Interviewer: The target is a phosphotyrosine protein phosphatase I domain-containing protein from Corynebacterium.

Its sequence is: MSEILYVSGSNMGMSRIAEGLTRHVAPSVTVFSAGIDVDPDDRGVDEDARLACAEIGARCDGDPLQLTASLADRADVVVVLGDIDVSDHVAPDVATQRWEIRDPADDGIRGVERYRRLRDDLRERIIGVLKELGDDPTAH

The starting minibinder is: QFRFGERPSEEQMVALSRNRLRKMVERGGGESLARVRRFLRRYFRRNGYSEAEFQRLFEQARAEVEAEQQ

Predicted starting complex, target first:
Amino acid sequence: MSEILYVSGSNMGMSRIAEGLTRHVAPSVTVFSAGIDVDPDDRGVDEDARLACAEIGARCDGDPLQLTASLADRADVVVVLGDIDVSDHVAPDVATQRWEIRDPADDGIRGVERYRRLRDDLRERIIGVLKELGDDPTAH
Amino acid sequence: QFRFGERPSEEQMVALSRNRLRKMVERGGGESLARVRRFLRRYFRRNGYSEAEFQRLFEQARAEVEAEQQ
């Protein structure tokens, strides 16, 4: 019943992990992800992000998706990952929240280990937003 | 940039609440009012609104949506 939209810059990494993890822990929730500035030549997902998800059985399928007003309007909440501006696409009457997420790359951590750390941080935040929506996967 | 020195206006919060309540109505009883109310209460709190302000503005939005149904 609930619909969540995760938004990042490119939709090749962090938002794809958030989408895959949400679908994995709460399969009844409708979830999408999108990017504010998607490269039209991009396909699939960052391989290291895909591998980090696969380690816990989560899938990251499909191609990056450009954020549009119609996509945002469907969501019950839009979750903005990091310090990006979504105001050109997300109407003021759509509930939004921002997650401040530290990128391990800023500490020199690269590859699949970078995405493992992002995955673990995102998991806790995902449980939080699911609780706010009344879709708590840890409750009955 | 998104960070202003102030929270969203009361008018914006009422409009958001109406939008969410309209979605509940469109879903035809597949979603309870209690669940939507709880979500909006938490959303108002995130945006710096008190419980009293939430109750007043939510009831305003609910009344407006109910009027649309008549």

Designer: All structures and binding effects here are computed, and only experiments could confirm them.

Interviewer: What does changing the binder's Phe2 to Arg do?

Designer: Phe2 sits in a loop and rests against the target's Arg98. The design ranks about level with the start, which remains the parent, the design that substitutions build on. Arg2 only grazes target Thr96, and binder Arg35 and Arg42 lose hydrogen bonds to target Ser2 and the Lys131 backbone, respectively. The original contacts seem to add little.

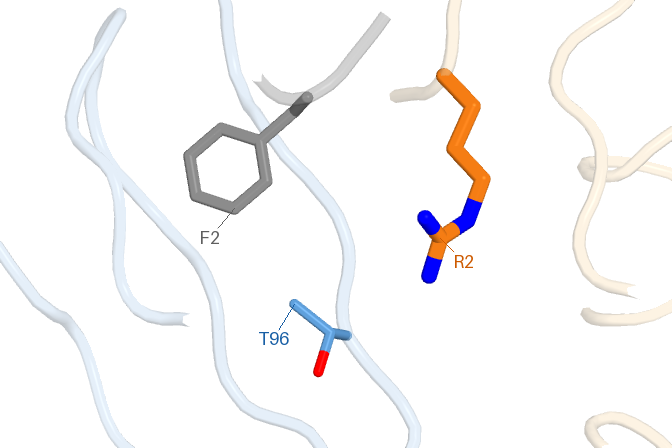
Phe2 to Arg near target Thr96, with the old binder laid onto the new pose, the old side chain gray, the new one orange and target residues blue. Only one of the repeated predictions is pictured each time, with dashes for its possible hydrogen bonds; a bond that most other predictions lack is treated as absent in the text.

Interviewer: And Arg42 to Ala, in the binder's second helix?

Designer: Arg42 lies against the target's Glu132 and hydrogen-bonds to its Lys131 backbone. The design ranks better and becomes the parent. Ala42 keeps the Glu132 contact without the hydrogen bond. A small, helix-friendly residue may serve better than a long, flexible one that must be held in place.

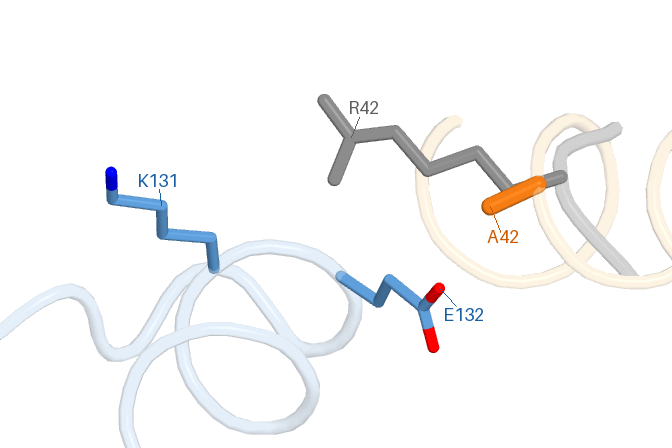
Arg42 to Ala beside target Lys131 and Glu132.

Interviewer: What about reversing a charge on the binder, Arg3 to Asp?

Designer: This loop residue has no stable contact with the target. The ranking is essentially unchanged, so the parent keeps Arg3. Asp3 finds no lasting partner either, which probably explains the indifference.

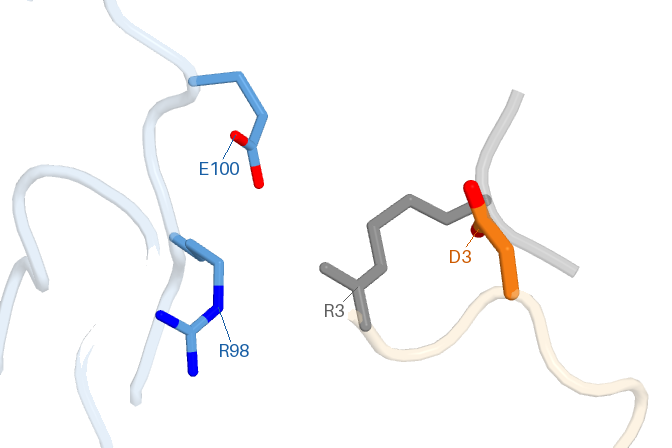
Arg3 to Asp, shown with target Arg98 and Glu100.

Interviewer: How do Asn19 to Tyr and Arg20 to His fare together?

Designer: Both are in the binder's first helix. Asn19 sits against target Asp93 and hydrogen-bonds to its backbone, while Arg20 forms a salt bridge with target Asp76. The calculation strongly disfavors the pair, and no reliable bound arrangement emerges. Tyrosine may be too large to replace the amide, and mostly neutral histidine is a poor partner for aspartate, but either could be responsible.

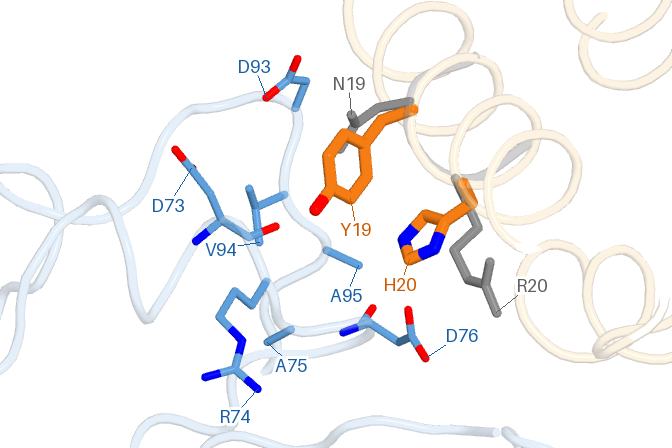
Asn19 to Tyr and Arg20 to His, laid onto the parent's pose near target Asp76 and Asp93.

Interviewer: Suppose the binder takes Leu16 to Tyr with Arg46 to Ser.

Designer: Leu16, in the first helix, touches target Asp93 and Ala95. Arg46, in the second, hydrogen-bonds to target Gln97 and forms a salt bridge with Glu132. This design ranks far worse and cannot be placed on the target with confidence. Crowding at position 16, loss of the charge pair, or both could account for that.

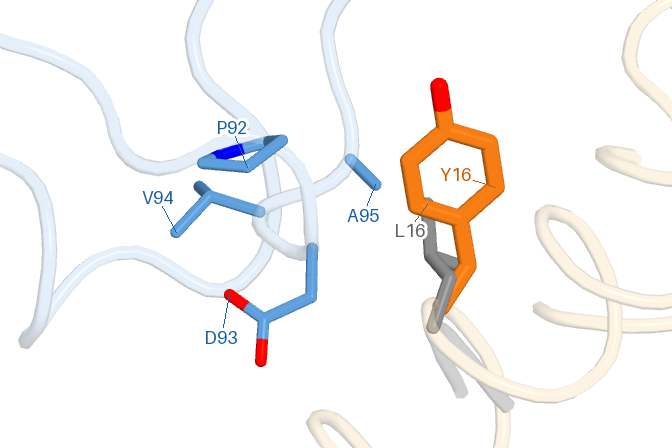
Leu16 to Tyr beside target Pro92 through Ala95.

Interviewer: What happens with the binder's Arg35 to Val?

Designer: From the second helix, Arg35 hydrogen-bonds to the target's Ser2 and pairs with its Asp135. The substitution ranks worse. Val35 merely brushes target Leu133 and Gly134, and presumably lacks the reach and charge that those polar partners need.

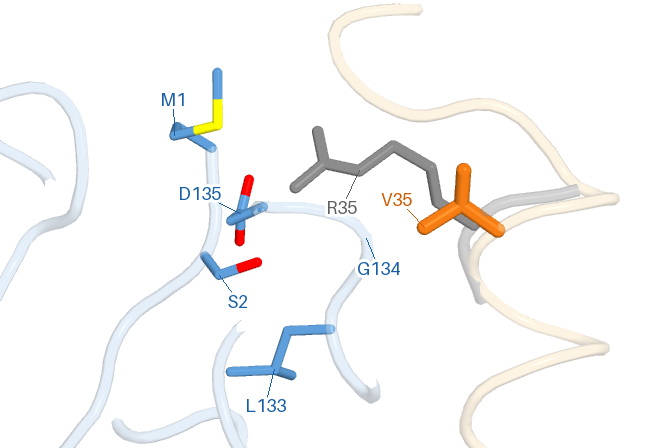
Arg35 to Val near target Ser2, Leu133, Gly134 and Asp135.

Interviewer: And Leu16 to Val combined with Arg46 to Glu?

Designer: In the parent, Leu16 meets target Asp93 and Ala95, and Arg46 engages target Gln97 and Glu132. The design ranks about the same, so neither substitution is kept. Val16 preserves the packing, whereas Glu46 gives up arginine's contacts and puts a negative charge near target Glu132. Both could be neutral, or a gain could be cancelling a loss.

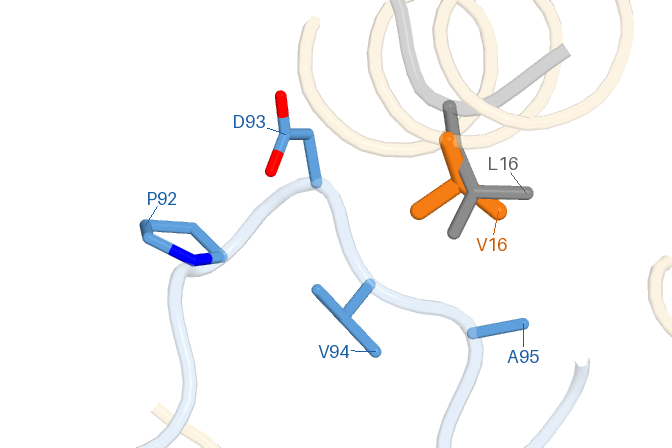
Leu16 to Val beside target Pro92 through Ala95.

Interviewer: What if Leu16 to Val comes with Phe4 to Tyr instead?

Designer: Phe4 is a binder loop residue with no steady target partner, and Leu16 again starts against target Asp93 and Ala95. This design ranks far better, and both substitutions enter the parent. Tyr4 makes no lasting contact, while Val16 keeps leucine's partners. Compact valine may fit this target loop more comfortably, which would suggest that Glu46 masks its benefit in the previous design. Valine never appears as a lone substitution, though, so Tyr4 may contribute.

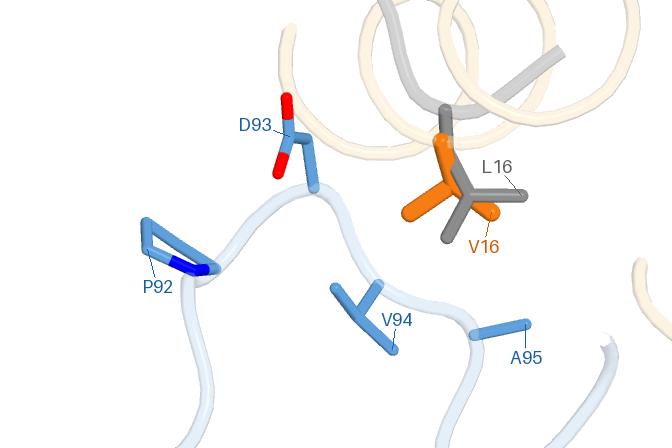
Leu16 to Val, shown with target Pro92, Asp93, Val94 and Ala95.

Interviewer: How does the binder respond to Val16 to Tyr alone?

Designer: Val16 nestles against target Asp93 and Ala95. Its replacement is strongly disfavored by the calculation. Tyr16 touches those residues and target Val94 as well, while binder Asn19 trades its hydrogen bond to the Asp93 backbone for one to the side chain. The ring probably disturbs the close fit of the helix, despite adding contact.

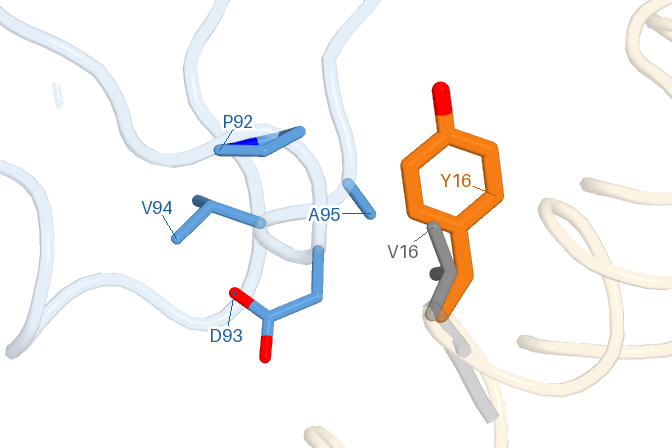
Val16 to Tyr beside target Pro92 through Ala95.

Interviewer: What about Gln1 to Tyr, at the binder's tip?

Designer: Gln1 has no persistent contact with the target. The ranking hardly moves, and the parent stays as it is. Tyr1 skims target Arg98, and such a light touch from a probably mobile chain end seems to matter little.

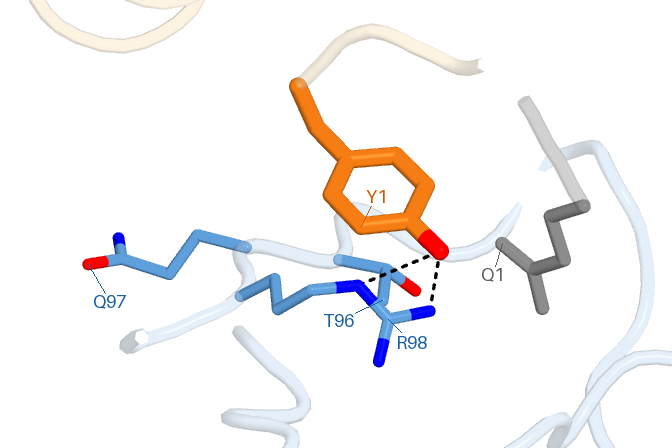
Gln1 to Tyr near target Thr96, Gln97 and Arg98, with the old binder laid onto the new pose.

Interviewer: And the binder's Val16 to Arg?

Designer: This replaces the valine lying on target Asp93 and Ala95, and it ranks far worse. Arg16 covers target Asp93 through Ala95 and hydrogen-bonds to the Pro92 backbone. Elsewhere, binder Phe39 shifts from target Ala95 to Glu132, and binder Arg35 loses a hydrogen bond to the target's Gly134 backbone. Accommodating the long side chain seems to unsettle the second helix's contacts.

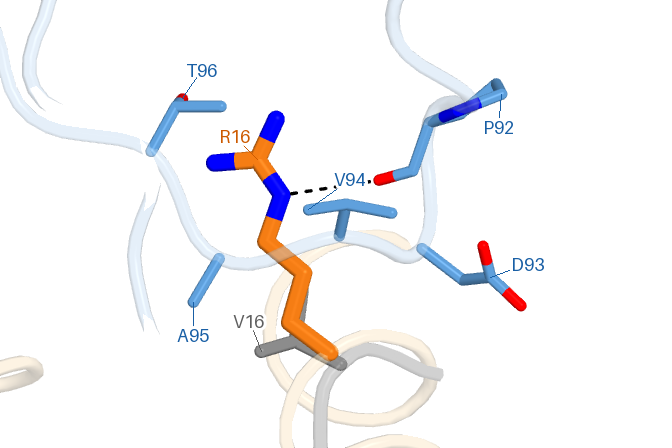
Val16 to Arg beside target Pro92 through Thr96.

Interviewer: What comes of Arg38 to Gln with Arg46 to Glu, both in the binder's second helix?

Designer: Arg38 hydrogen-bonds to the target's Lys131 backbone, and Arg46 holds target Gln97 and Glu132. The calculation disfavors this design. Gln38 retains the backbone bond and binder Phe39 gains contact with Glu132, but Glu46 replaces a salt bridge with like charges. That reversal is the likelier cause, although the substitutions are not separated.

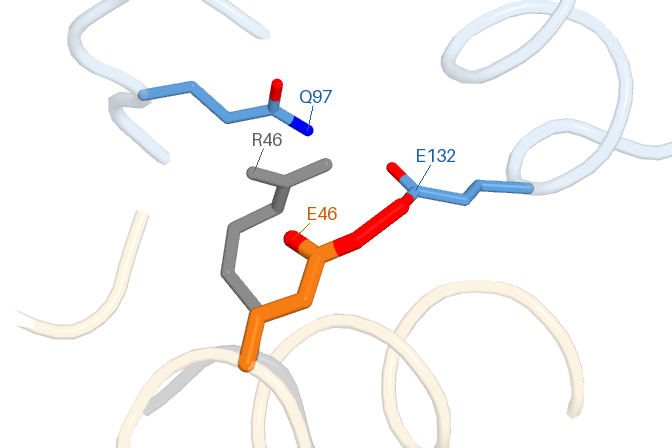
Arg46 to Glu near target Gln97 and Glu132.

Interviewer: How about Lys23 to Asp, in the binder's first helix?

Designer: Lys23 donates hydrogen bonds to the backbone of target Asp73 and Ala75. The design ranks far worse, with no dependable pose. Aspartate cannot donate to those carbonyl oxygens, and its charge is probably unwelcome near the target's Asp73 and Asp76.

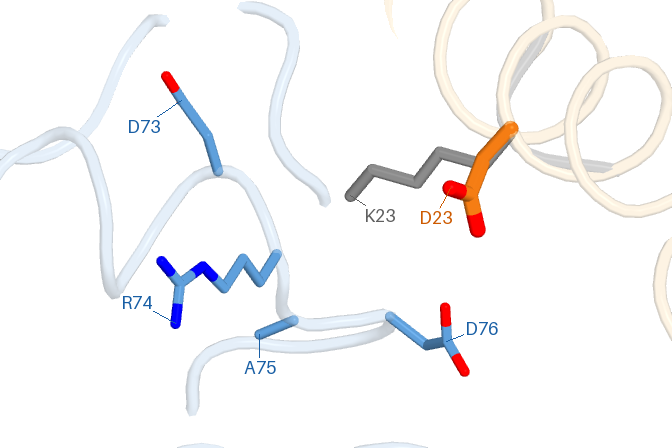
Lys23 to Asp, laid onto the parent's pose beside target Asp73 through Asp76.

Interviewer: What does the binder's Arg38 to Ile do?

Designer: It removes the side chain that bonds to the target's Lys131 backbone. The result is roughly a tie, so the parent stands. Ile38 has only glancing contact with target Lys131 and Glu132, suggesting that the hydrogen bond is dispensable.

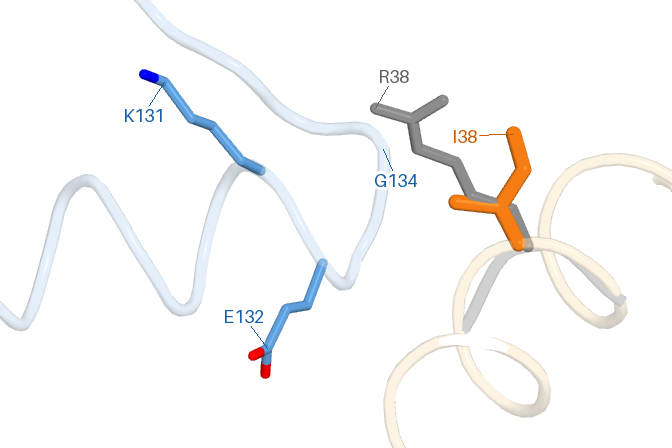
Arg38 to Ile near target Lys131, Glu132 and Gly134.

Interviewer: And Tyr43 to Ile, in the same binder helix?

Designer: Tyr43 lays its ring across target Ala95 and Thr96. Isoleucine is heavily disfavored by the calculation. It scarcely reaches Ala95, and binder Arg35 loses its bond to the target's Gly134 backbone. Being hydrophobic is apparently insufficient here without the ring's length and flat face.

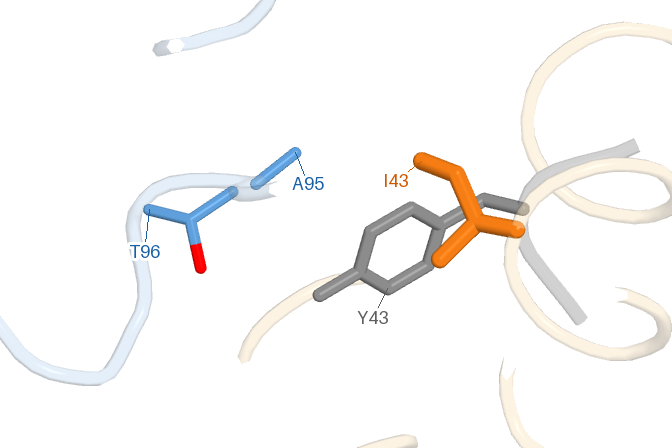
Tyr43 to Ile beside target Ala95 and Thr96.

Interviewer: Where does the binder's Val16 to Asp rank?

Designer: Valine offers a nonpolar surface to target Asp93 and Ala95. With aspartate the design ranks far worse, and its placement on the target is uncertain. Small size alone seems inadequate, as a carboxylate would probably have to shed water and face repulsion from Asp93.

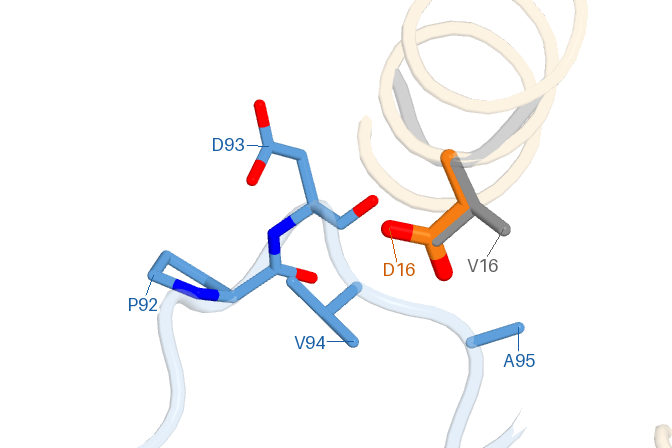
Val16 to Asp, laid onto the parent's pose beside target Pro92 through Ala95.

Interviewer: What about the binder's Arg38 to Asn?

Designer: The parent's Arg38 still bonds to the target's Lys131 backbone. Asparagine is favored by the calculation and is carried forward. Asn38 only brushes target Glu132, and binder Phe39 now packs against that residue too. That Phe39 contact also appears in disfavored designs, and isoleucine drops the same hydrogen bond without benefit, so the contacts don't explain the gain.

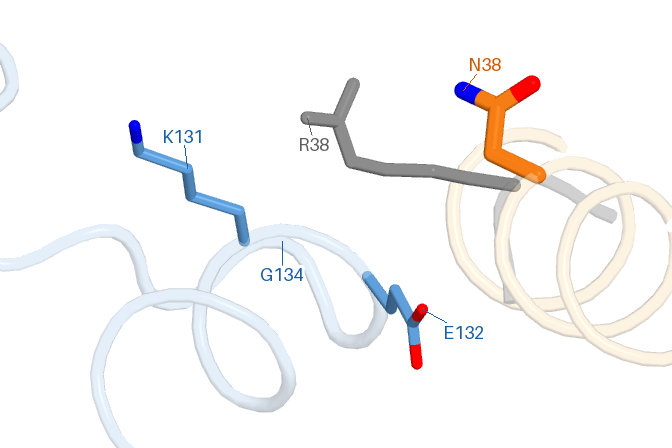
Arg38 to Asn near target Lys131, Glu132 and Gly134.

Interviewer: And Gln1 to Leu together with Asn19 to Glu?

Designer: Binder Gln1 has no regular partner, while Asn19 rests on target Asp93 and bonds to its backbone. The design ranks far worse and yields no trustworthy pose. Since position 1 tolerates tyrosine, suspicion falls on Glu19, which removes a hydrogen-bond donor and brings negative charge toward Asp93. A role for Leu1 cannot be excluded.

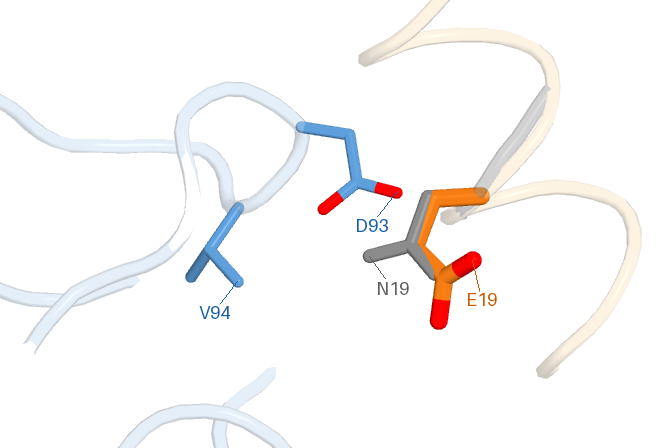
Asn19 to Glu, laid onto the parent's pose near target Asp93 and Val94.

Interviewer: Which design comes out on top overall?

Designer: The one carrying Phe4 to Tyr, Leu16 to Val, Arg38 to Asn and Arg42 to Ala. It ranks far better than the start, and its interface is predicted with confidence.

Its sequence is: QFRYGERPSEEQMVAVSRNRLRKMVERGGGESLARVRNFLRAYFRRNGYSEAEFQRLFEQARAEVEAEQQ

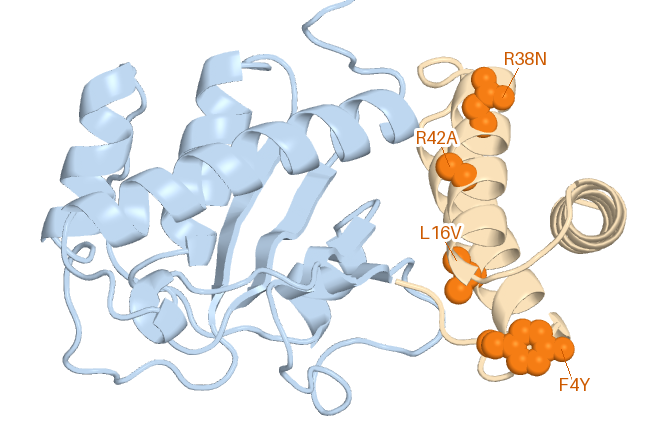
The whole final complex, with the target pale blue, the binder pale orange and side chains that differ from the start as orange spheres.

Interviewer: So what does this target want from a binder?

Designer: On the binder's first helix, the predictions favor a compact, nonpolar residue at position 16, with valine against target Asp93 and Ala95. Beside it, they favor keeping Asn19 as a donor to the Asp93 backbone. Positive side chains suit the target's acidic stretch from Asp73 to Asp76, where binder Lys23 bonds to the backbone and Arg20 and Arg27 form salt bridges. Of these polar residues, only Lys23 is changed alone, so its case is the clearest.

On the second helix, they favor aromatic Tyr43 over target Ala95 and Thr96, and Arg35 reaching target Ser2 and Asp135. Arg46 probably helps by pairing with target Glu132. Binder Phe39 lies against target Val77, Ala95, Glu132 and Leu133, though it is never varied. At binder positions 38 and 42, the smaller asparagine and alanine rank above arginine, while the substitutions at positions 1 to 3 make little difference on their own.

The predictions argue against bulky or charged residues at position 16, acidic residues facing the target's aspartates and Glu132, and shorter aliphatic replacements for Arg35 or Tyr43. They also favor preserving the fit of both helices over adding contacts at one position.